Client: The target is a bacterial DUF6429 domain-containing protein: MQKDKINMLTLLLLYLNSWEEKGYFEPVRRAWKGHDFDTLNKLEEEGLITQSKTAKSLFLTEKGIEVAKGLESLLNNLKVE

The starting antibody Fv, with heavy (HC) and light (LC) chains each numbered sequentially, is: VH: EVQLQQSGAELVRPGALVKLSCKASGFTIKFHPIHWVKQRPEQGLEWIGWIHPGLGLIIYDPRFRGKASITADTSSNTAYLQLSSLTSEDAAVYYCATTRILRDKIYGYWGQGTTLTVSA VL: DIQMTQSPSSLFASLGGKVTITCKASQDIYKRLAWFQHKPGKGPRLLIHYASTLAPGIPSRFSGSGSGRDYSFSISNLEPEDIATYYCLQVIGIQTFGGGTKLEIK

Co-folded model of the target and the binder:
């Protein structure tokens, strides 16, 4: 429960701080790795990001972007707070 | 293929408790909000609340606090609606629903509904 | 809590015609409004979100508009499969359905 919440919020932070780069065929979305290793590994295990051992950044997958946009939409709809 | 398969019809006594289920396939409920909606012919549709299992966040309409309890089991990919202290006012069709944002398009998915009958 | 007032509660219309349904919110909902079609024995179907954006696979004869507190939904070139009850839903915080509009076609 608590760990799942941390993982979801980390995915949202990755997305909100991400940038788009020109790839060979399609734009790719990247973010910096400044987060807990176990959290990033779990997000990769669930297919939400893709990491490289040698890079300081990672890629968000299409699934990761979908889930993050869903989380962002939930946040945007809580304005009545 | 995204599907929400709801449990079968229930016939219960007043004052009893019932737990309705909503099993998802084609997506992982941990990552998406699951909504519950009540439908009575004269009252139309009423939003009960939603759960986001990954966030552990549950939101209820205040009218359903104390009546409804929404839970999820991510290992079985199933959401639940528990209704307590049943009265004739609780007899309705109950739907679960979710939305997905895919390539900036919003898709809505609904279960087939579960009919709850409360016998006098 | 945001109240949604949907009008009319029922409609009769002719095939090929046009109908318009309105929803008024008790406060600004910033276009956070969806429209649903509901037929007996089936779950509701998302038609429109963000006040005016068609959901995937929804024909362009369905349309929505509005801002602030005042929103409209229209169906043009009515077909027999459009017989249903239609609902608006505001999606800010505690979500609220309108009272519904039962559409019958003569």
């Amino acid at each position: 429960m608590q760990k799942d919440k941390i993982n979801m919020l980390t995915l949202l932070l990755l997305y909100l701080n991400s940038w788009e780069e020109k790839g060979y065929f399609e734009p790719v979305r990247r973010a910096w790795k400044g987060h807990d290793f176990d959290t990033l590994n779990k997000l990769e295990e669930e297919g939400l990001i893709t990491q490289s051992k040698t890079a300081k950044s990672l890629f968000l997958t299409e699934k990761g972007i979908e889930v993050a946009k869903g989380l962002e939409s939930l946040l945007n709809n809580l304005k009545v707070e | 293929e995204v599907q929400l398969q709801q449990s079968g019809a229930e016939l219960v006594r007043p004052g009893a408790l019932v737990k309705l289920s909503c099993k998802a396939s084609g997506f992982t409920i941990k990552f998406h909000p699951i909504h519950w909606v009540k439908q009575r012919p004269e009252q139309g549709l009423e939003w009960i609340g939603w759960i986001h299992p990954g966030l552990g966040l549950i939101i209820y309409d205040p009218r359903f606090r104390g009546k409804a309890s929404i839970t999820a089991d991510t290992s079985s990919n199933t959401a639940y609606l528990q209704l307590s202290s049943l009265t004739s006012e609780d007899a309705a069709v109950y739907y679960c629903a979710t939305t997905r944002i895919l390539r900036d398009k919003i898709y809505g998915y609904w279960g087939q509904g579960t009919t709850l009958t409360v016998s006098a | 809590d945001i109240q949604m007032t949907q009008s009319p509660s029922s409609l009769f219309a002719s095939l090929g015609g046009k109908v318009t349904i309105t929803c008024k919110a008790s406060q600004d909902i910033y276009k956070r409004l969806a429209w649903f079609q509901h037929k007996p024995g089936k779950g509701p179907r998302l038609l429109i979100h963000y006040a005016s954006t068609l959901a995937p696979g929804i024909p362009s004869r369905f349309s929505g508009s509005g801002s602030g507190r005042d929103y409209s939904f229209s169906i043009s070139n009515l077909e027999p499969e459009d017989i249903a009850t239609y609902y608006c839903l505001q999606v800010i915080g505690i979500q609220t359905f309108g009272g519904g509009t039962k559409l019958e076609i003569k």

Consultant: All structures and outcomes here are computed predictions, not measurements.

Client: What does HC p.Gly54Asp + HC p.Asp104Tyr do?

Consultant: Gly54 hydrogen-bonds backbone to backbone with target Lys5, and Asp104 forms a salt bridge with target Lys69. The variant ranks far lower, with no reliable pose. Lost charge pairing or crowding at position 54 could be responsible.

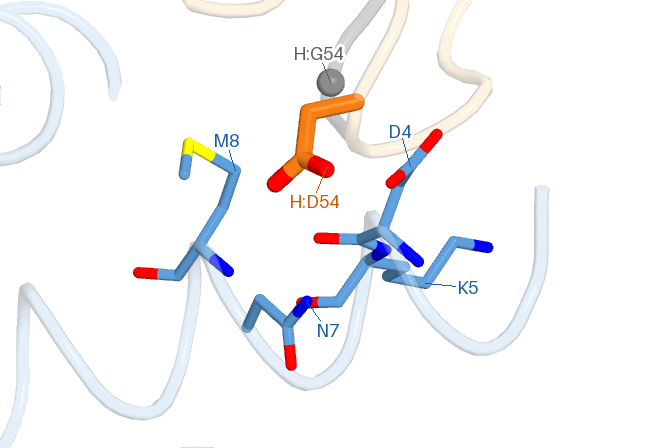
HC p.Gly54Asp overlaid on the earlier pose near target Asp4, Lys5 and Met8, with the old side chain gray, the new orange and the target blue. Each close-up shows one of several predicted models, with close polar atoms joined by dashes; the discussion ignores those that don't recur across predictions.

Client: And HC p.Gly54His + HC p.Ile101Tyr + HC p.Leu102Asn?

Consultant: Besides Gly54's backbone bond, Ile101 rests against target Lys69 and Leu102 grazes target Glu66. The modelled interface deteriorates sharply, leaving the binder's placement uncertain. Replacing Gly54 is a recurring suspect, though not an isolated one.

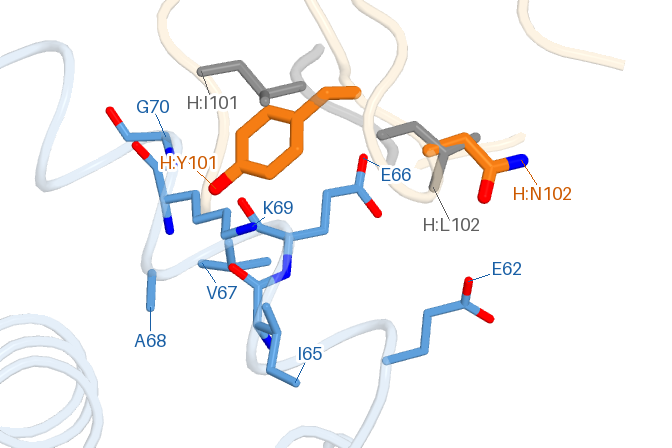
HC p.Ile101Tyr + HC p.Leu102Asn overlaid on the earlier pose near target Glu66 and Lys69.

Client: What about HC p.Leu55Ser + HC p.Ile101Glu + HC p.Arg103Lys?

Consultant: Leu55 nestles against target Leu9 and Leu71, Ile101 meets target Lys69, and Arg103 pairs with target Glu62. This is expected to hurt badly, and no dependable pose emerges. Small, polar serine plausibly leaves the target's leucines uncovered, but the other changes may contribute.

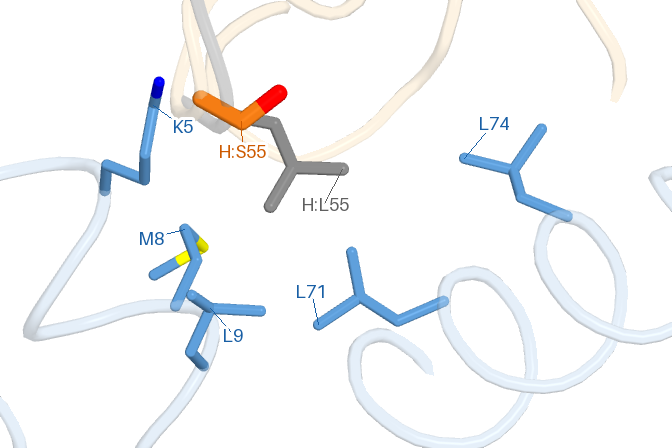
HC p.Leu55Ser overlaid on the earlier pose near target Leu9 and Leu71.

Client: How does HC p.Leu102His fare?

Consultant: Leu102 only brushes target Glu66. The change is predicted to strengthen binding and is carried forward. His102 lies against Glu66 and hydrogen-bonds to it, which leucine's side chain cannot do. HC Arg103 adds a backbone bond to Glu66, and together these apparently outweigh HC Arg100's lost salt bridge there.

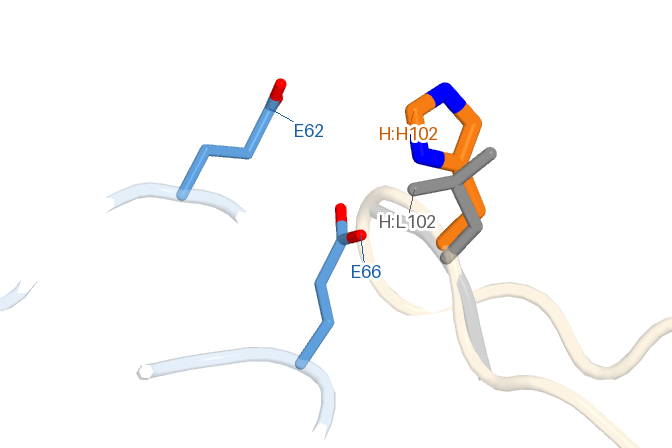
HC p.Leu102His beside target Glu62 and Glu66.

Client: What comes of HC p.Pro33Ala + HC p.Leu55Pro + LC p.Arg32Leu?

Consultant: Pro33 touches target Leu74, Leu55 covers target Leu9 and Leu71, and Arg32 hydrogen-bonds to target Asn77. The variant falls far below the best design so far, without a trustworthy pose. Disturbing several contact sites at once may be too much, and proline could distort CDR-H2.

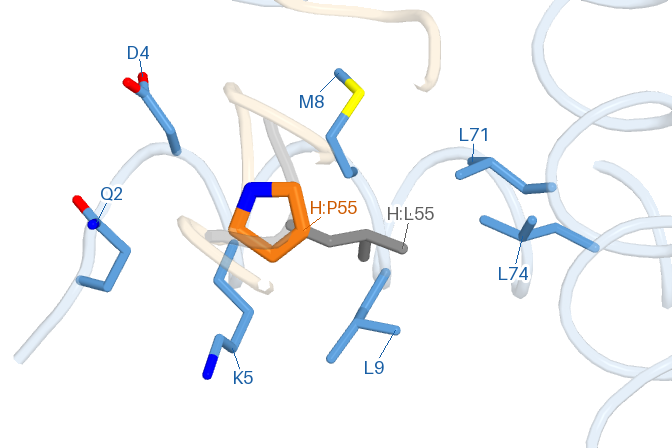
HC p.Leu55Pro overlaid on the earlier pose near target Leu9, Leu71 and Leu74.

Client: And HC p.Phe31Leu + LC p.Gly93Asn?

Consultant: Phe31 sits among target Met8, Glu46, Leu48, Lys63 and Val67, while Gly93 shares a backbone hydrogen bond with target Asn77. The pair is predicted to weaken binding greatly. Leu31 retains only Met8 and Val67, whereas Asn93 keeps the bond and adds one to target Lys79's backbone. Underfilling the ring's pocket is the likelier cause.

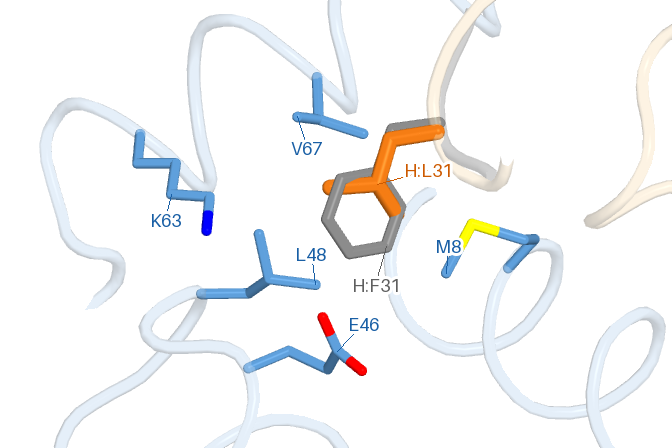
HC p.Phe31Leu among target Met8, Glu46, Leu48, Lys63 and Val67.

Client: What about HC p.Arg100Lys + HC p.Ile101Leu?

Consultant: Arg100 now just skims target Glu66, and Ile101 leans on target Lys69. The variant ranks lower. Lys100 has no lasting contact and Leu101 still meets Lys69, so the contacts hardly explain the drop.

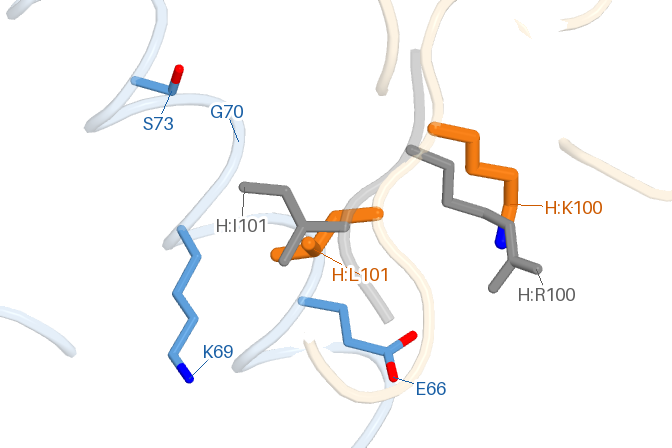
HC p.Arg100Lys + HC p.Ile101Leu near target Glu66 and Lys69.

Client: How about HC p.Phe31Tyr + HC p.His102Leu + HC p.Arg103Gly?

Consultant: Phe31 fills its pocket, His102 bonds to target Glu66, and Arg103 engages target Glu62 and Glu66. The modelled interface deteriorates severely. Tyr31 hydrogen-bonds to target Glu46, Gly103's backbone bonds to target Lys69, and HC Arg100 regains its salt bridge. However, His102's hydrogen bond and the salt bridges of Arg103 and HC Asp104 disappear, probably costing CDR-H3 much of its grip.

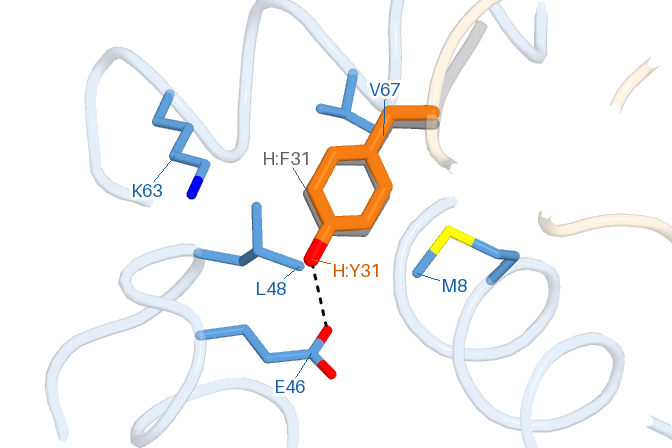
HC p.Phe31Tyr among target Met8, Glu46, Leu48, Lys63 and Val67.

Client: What does HC p.Ile29Val + HC p.His32Tyr + HC p.Leu57Met do?

Consultant: None of the old residues touches the target consistently. The combination is expected to help and becomes the best design so far. Val29 stays clear, Tyr32 grazes target Val67, Met57 reaches target Leu78, and HC Arg100 pairs with target Glu66 again. Wider hydrophobic coverage may be the reason, though no single change can be credited.

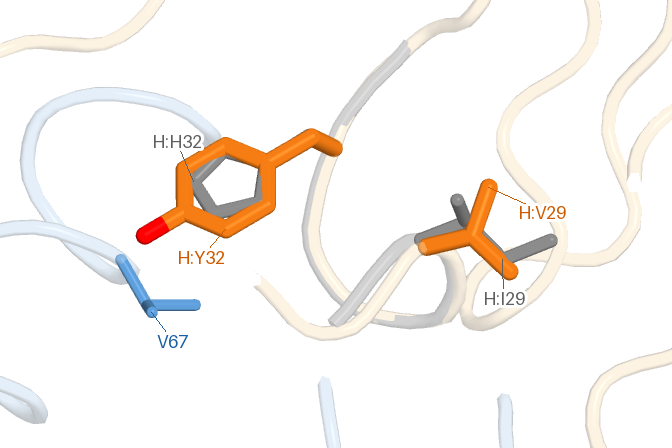
HC p.Ile29Val + HC p.His32Tyr with target Val67.

Client: And HC p.Ile106Gln + LC p.Ile92Val?

Consultant: Ile106 has no persistent target contact, and Ile92 lightly touches target Asn77 and Val80. The variant ranks much lower and yields no convincing pose. Contacts don't explain this; perhaps Ile106 supports the shape of CDR-H3.

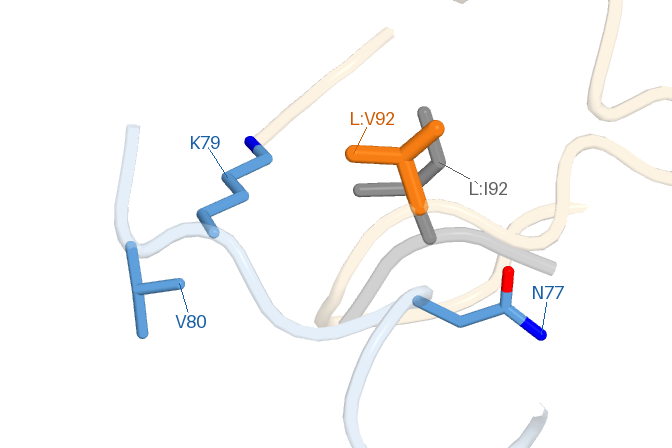
LC p.Ile92Val near target Asn77, Lys79 and Val80.

Client: What about HC p.Tyr32Ser + HC p.Leu55Phe + LC p.Gly93Pro?

Consultant: Tyr32 brushes target Val67, Leu55 contacts target Leu9 and Leu71, and Gly93 bonds to target Asn77. These changes are predicted to weaken binding substantially. Ser32 loses contact, and Pro93, lacking a backbone NH, trades the bond for contact with target Leu78. Phe55 also reaches target Lys5 and Leu75, but HC His52 loses Leu71, suggesting that the larger ring crowds its neighbor.

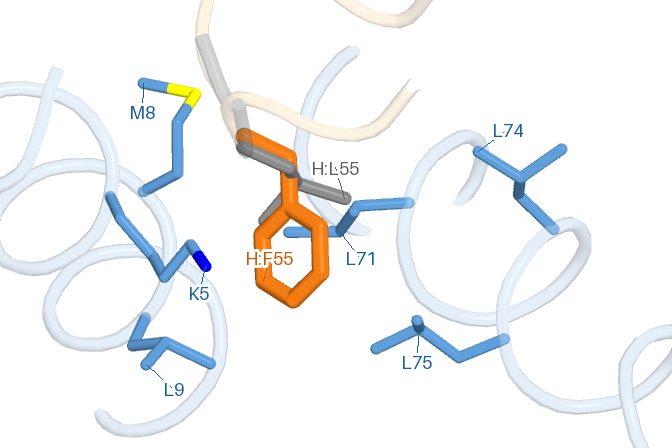
HC p.Leu55Phe near target Lys5, Leu9, Leu71 and Leu75.

Client: How does HC p.His102Leu + HC p.Arg103Gly + LC p.Gly93Ile fare?

Consultant: His102, Arg103 and Gly93 hold target Glu66, Glu62 and Asn77, respectively. The combination is expected to hurt considerably. Leu102 scarcely reaches Glu66, Gly103's backbone bonds to target Lys69, and Ile93 swaps the Asn77 bond for contact with target Leu78. HC Asp104's salt bridge and HC Pro33's packing also vanish. The new contacts seem poor compensation for the lost polar ones.

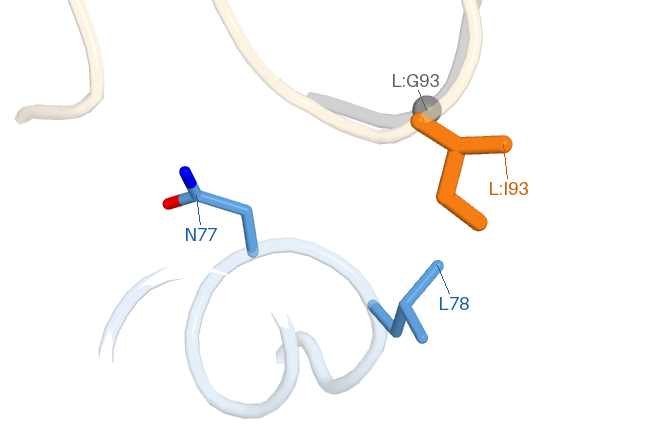
LC p.Gly93Ile beside target Asn77 and Leu78.

Client: And HC p.Arg100His + LC p.Ile92Val?

Consultant: Arg100 forms a salt bridge with target Glu66, and Ile92 skims target Asn77 and Val80. The modelled interface improves, so both changes are kept. His100 makes no steady contact, while Val92 settles against Val80. The shorter side chain may fit better, although its effect isn't isolated. Arg100's bridge appears dispensable, and Gln106 now looks the likelier culprit in the earlier Val92 variant.

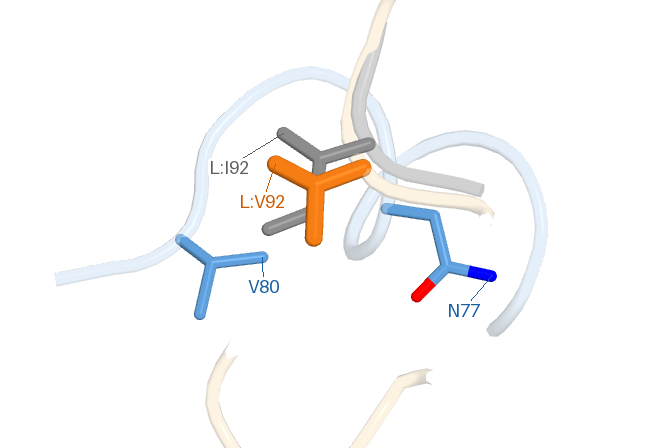
LC p.Ile92Val beside target Asn77 and Val80.

Client: What does HC p.Phe31Tyr do alone?

Consultant: Phe31 contacts target Met8, Glu46, Leu48, Lys63 and Val67. The variant ranks lower. Tyr31 keeps them all and adds a hydrogen bond to Glu46, so lost contacts aren't the explanation. Burying a hydroxyl may cost more than that bond returns.

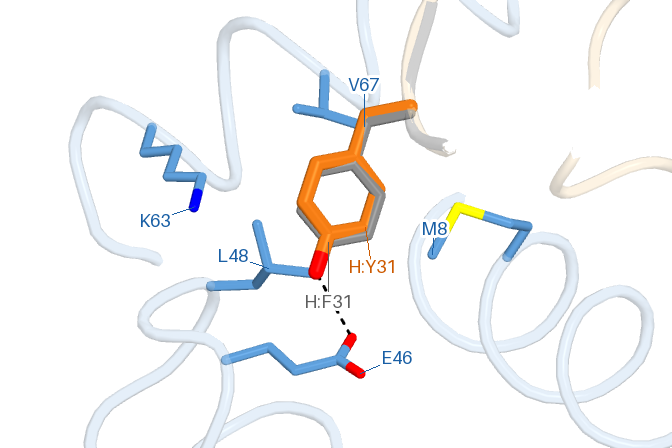
HC p.Phe31Tyr among target Met8, Glu46, Leu48, Lys63 and Val67.

Client: What about HC p.Gly54Tyr + LC p.Tyr30Arg?

Consultant: Gly54 bonds to target Lys5's backbone, and Tyr30 lies against target Val80 and Glu81. The modelled interface deteriorates markedly. Tyr54 touches target Asp4 and Met8, but the backbone bond goes, as does HC Lys30's salt bridge to Asp4. Arg30 keeps Glu81 and bonds to target Lys79's backbone, yet loses Val80. Every Gly54 replacement fares badly, hinting that close approach needs glycine, though each comes with other changes.

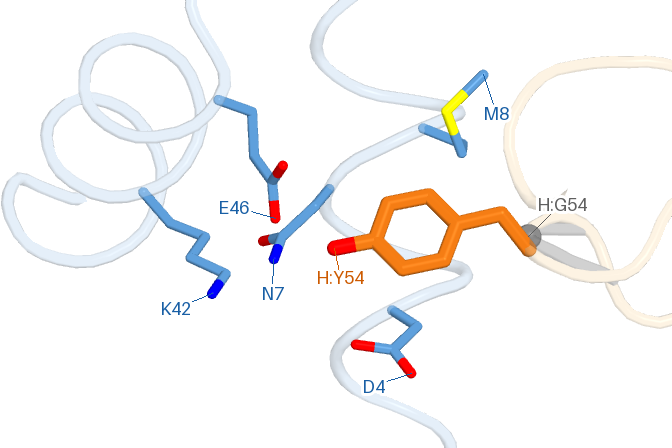
HC p.Gly54Tyr near target Asp4, Met8 and Glu46.

Client: Which design is best overall?

Consultant: The one carrying HC p.Ile29Val + HC p.His32Tyr + HC p.Leu57Met + HC p.Arg100His + HC p.Leu102His + LC p.Ile92Val, which ranks far above the start and has a confidently predicted interface: VH: EVQLQQSGAELVRPGALVKLSCKASGFTVKFYPIHWVKQRPEQGLEWIGWIHPGLGMIIYDPRFRGKASITADTSSNTAYLQLSSLTSEDAAVYYCATTHIHRDKIYGYWGQGTTLTVSA VL: DIQMTQSPSSLFASLGGKVTITCKASQDIYKRLAWFQHKPGKGPRLLIHYASTLAPGIPSRFSGSGSGRDYSFSISNLEPEDIATYYCLQVVGIQTFGGGTKLEIK

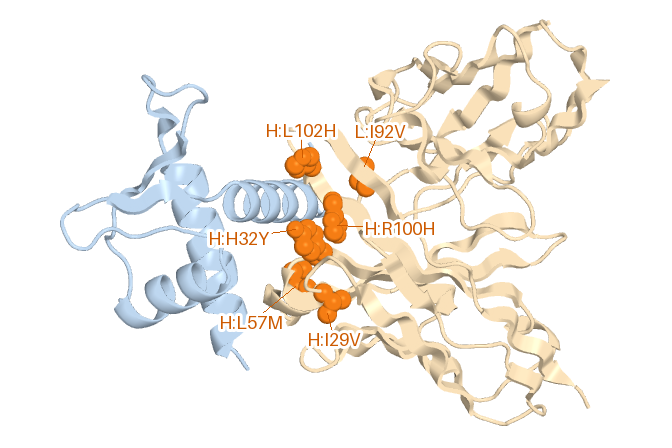
The final complex, with the target pale blue, the binder pale orange and the changed side chains as orange spheres.

Client: What does this target want from a binder?

Consultant: The predictions favor hydrophobic cover for its helices: phenylalanine at HC 31 in the Met8, Leu48 and Val67 pocket, with HC Tyr32 alongside, leucine at HC 55 against Leu9 and Leu71, and HC Pro33, Trp50 and His52 around Leu74. LC Tyr30 and Val92 cover the target's Val80.

They also favor complementary polar partners: HC Lys30 for target Asp4 and Glu46, HC His102 for Glu66, HC Arg103 for Glu62, HC Asp104 for Lys69 and LC Arg32 for Asn77. Glycines at HC 54 and LC 93 suit the backbone bonds to target Lys5 and Asn77.

They argue against shrinking or hydroxylating HC Phe31, replacing HC Gly54 or Leu55, and stripping the polar side chains from HC 102–104. Apart from Tyr31, these warnings rest on combined changes, so individual blame remains uncertain.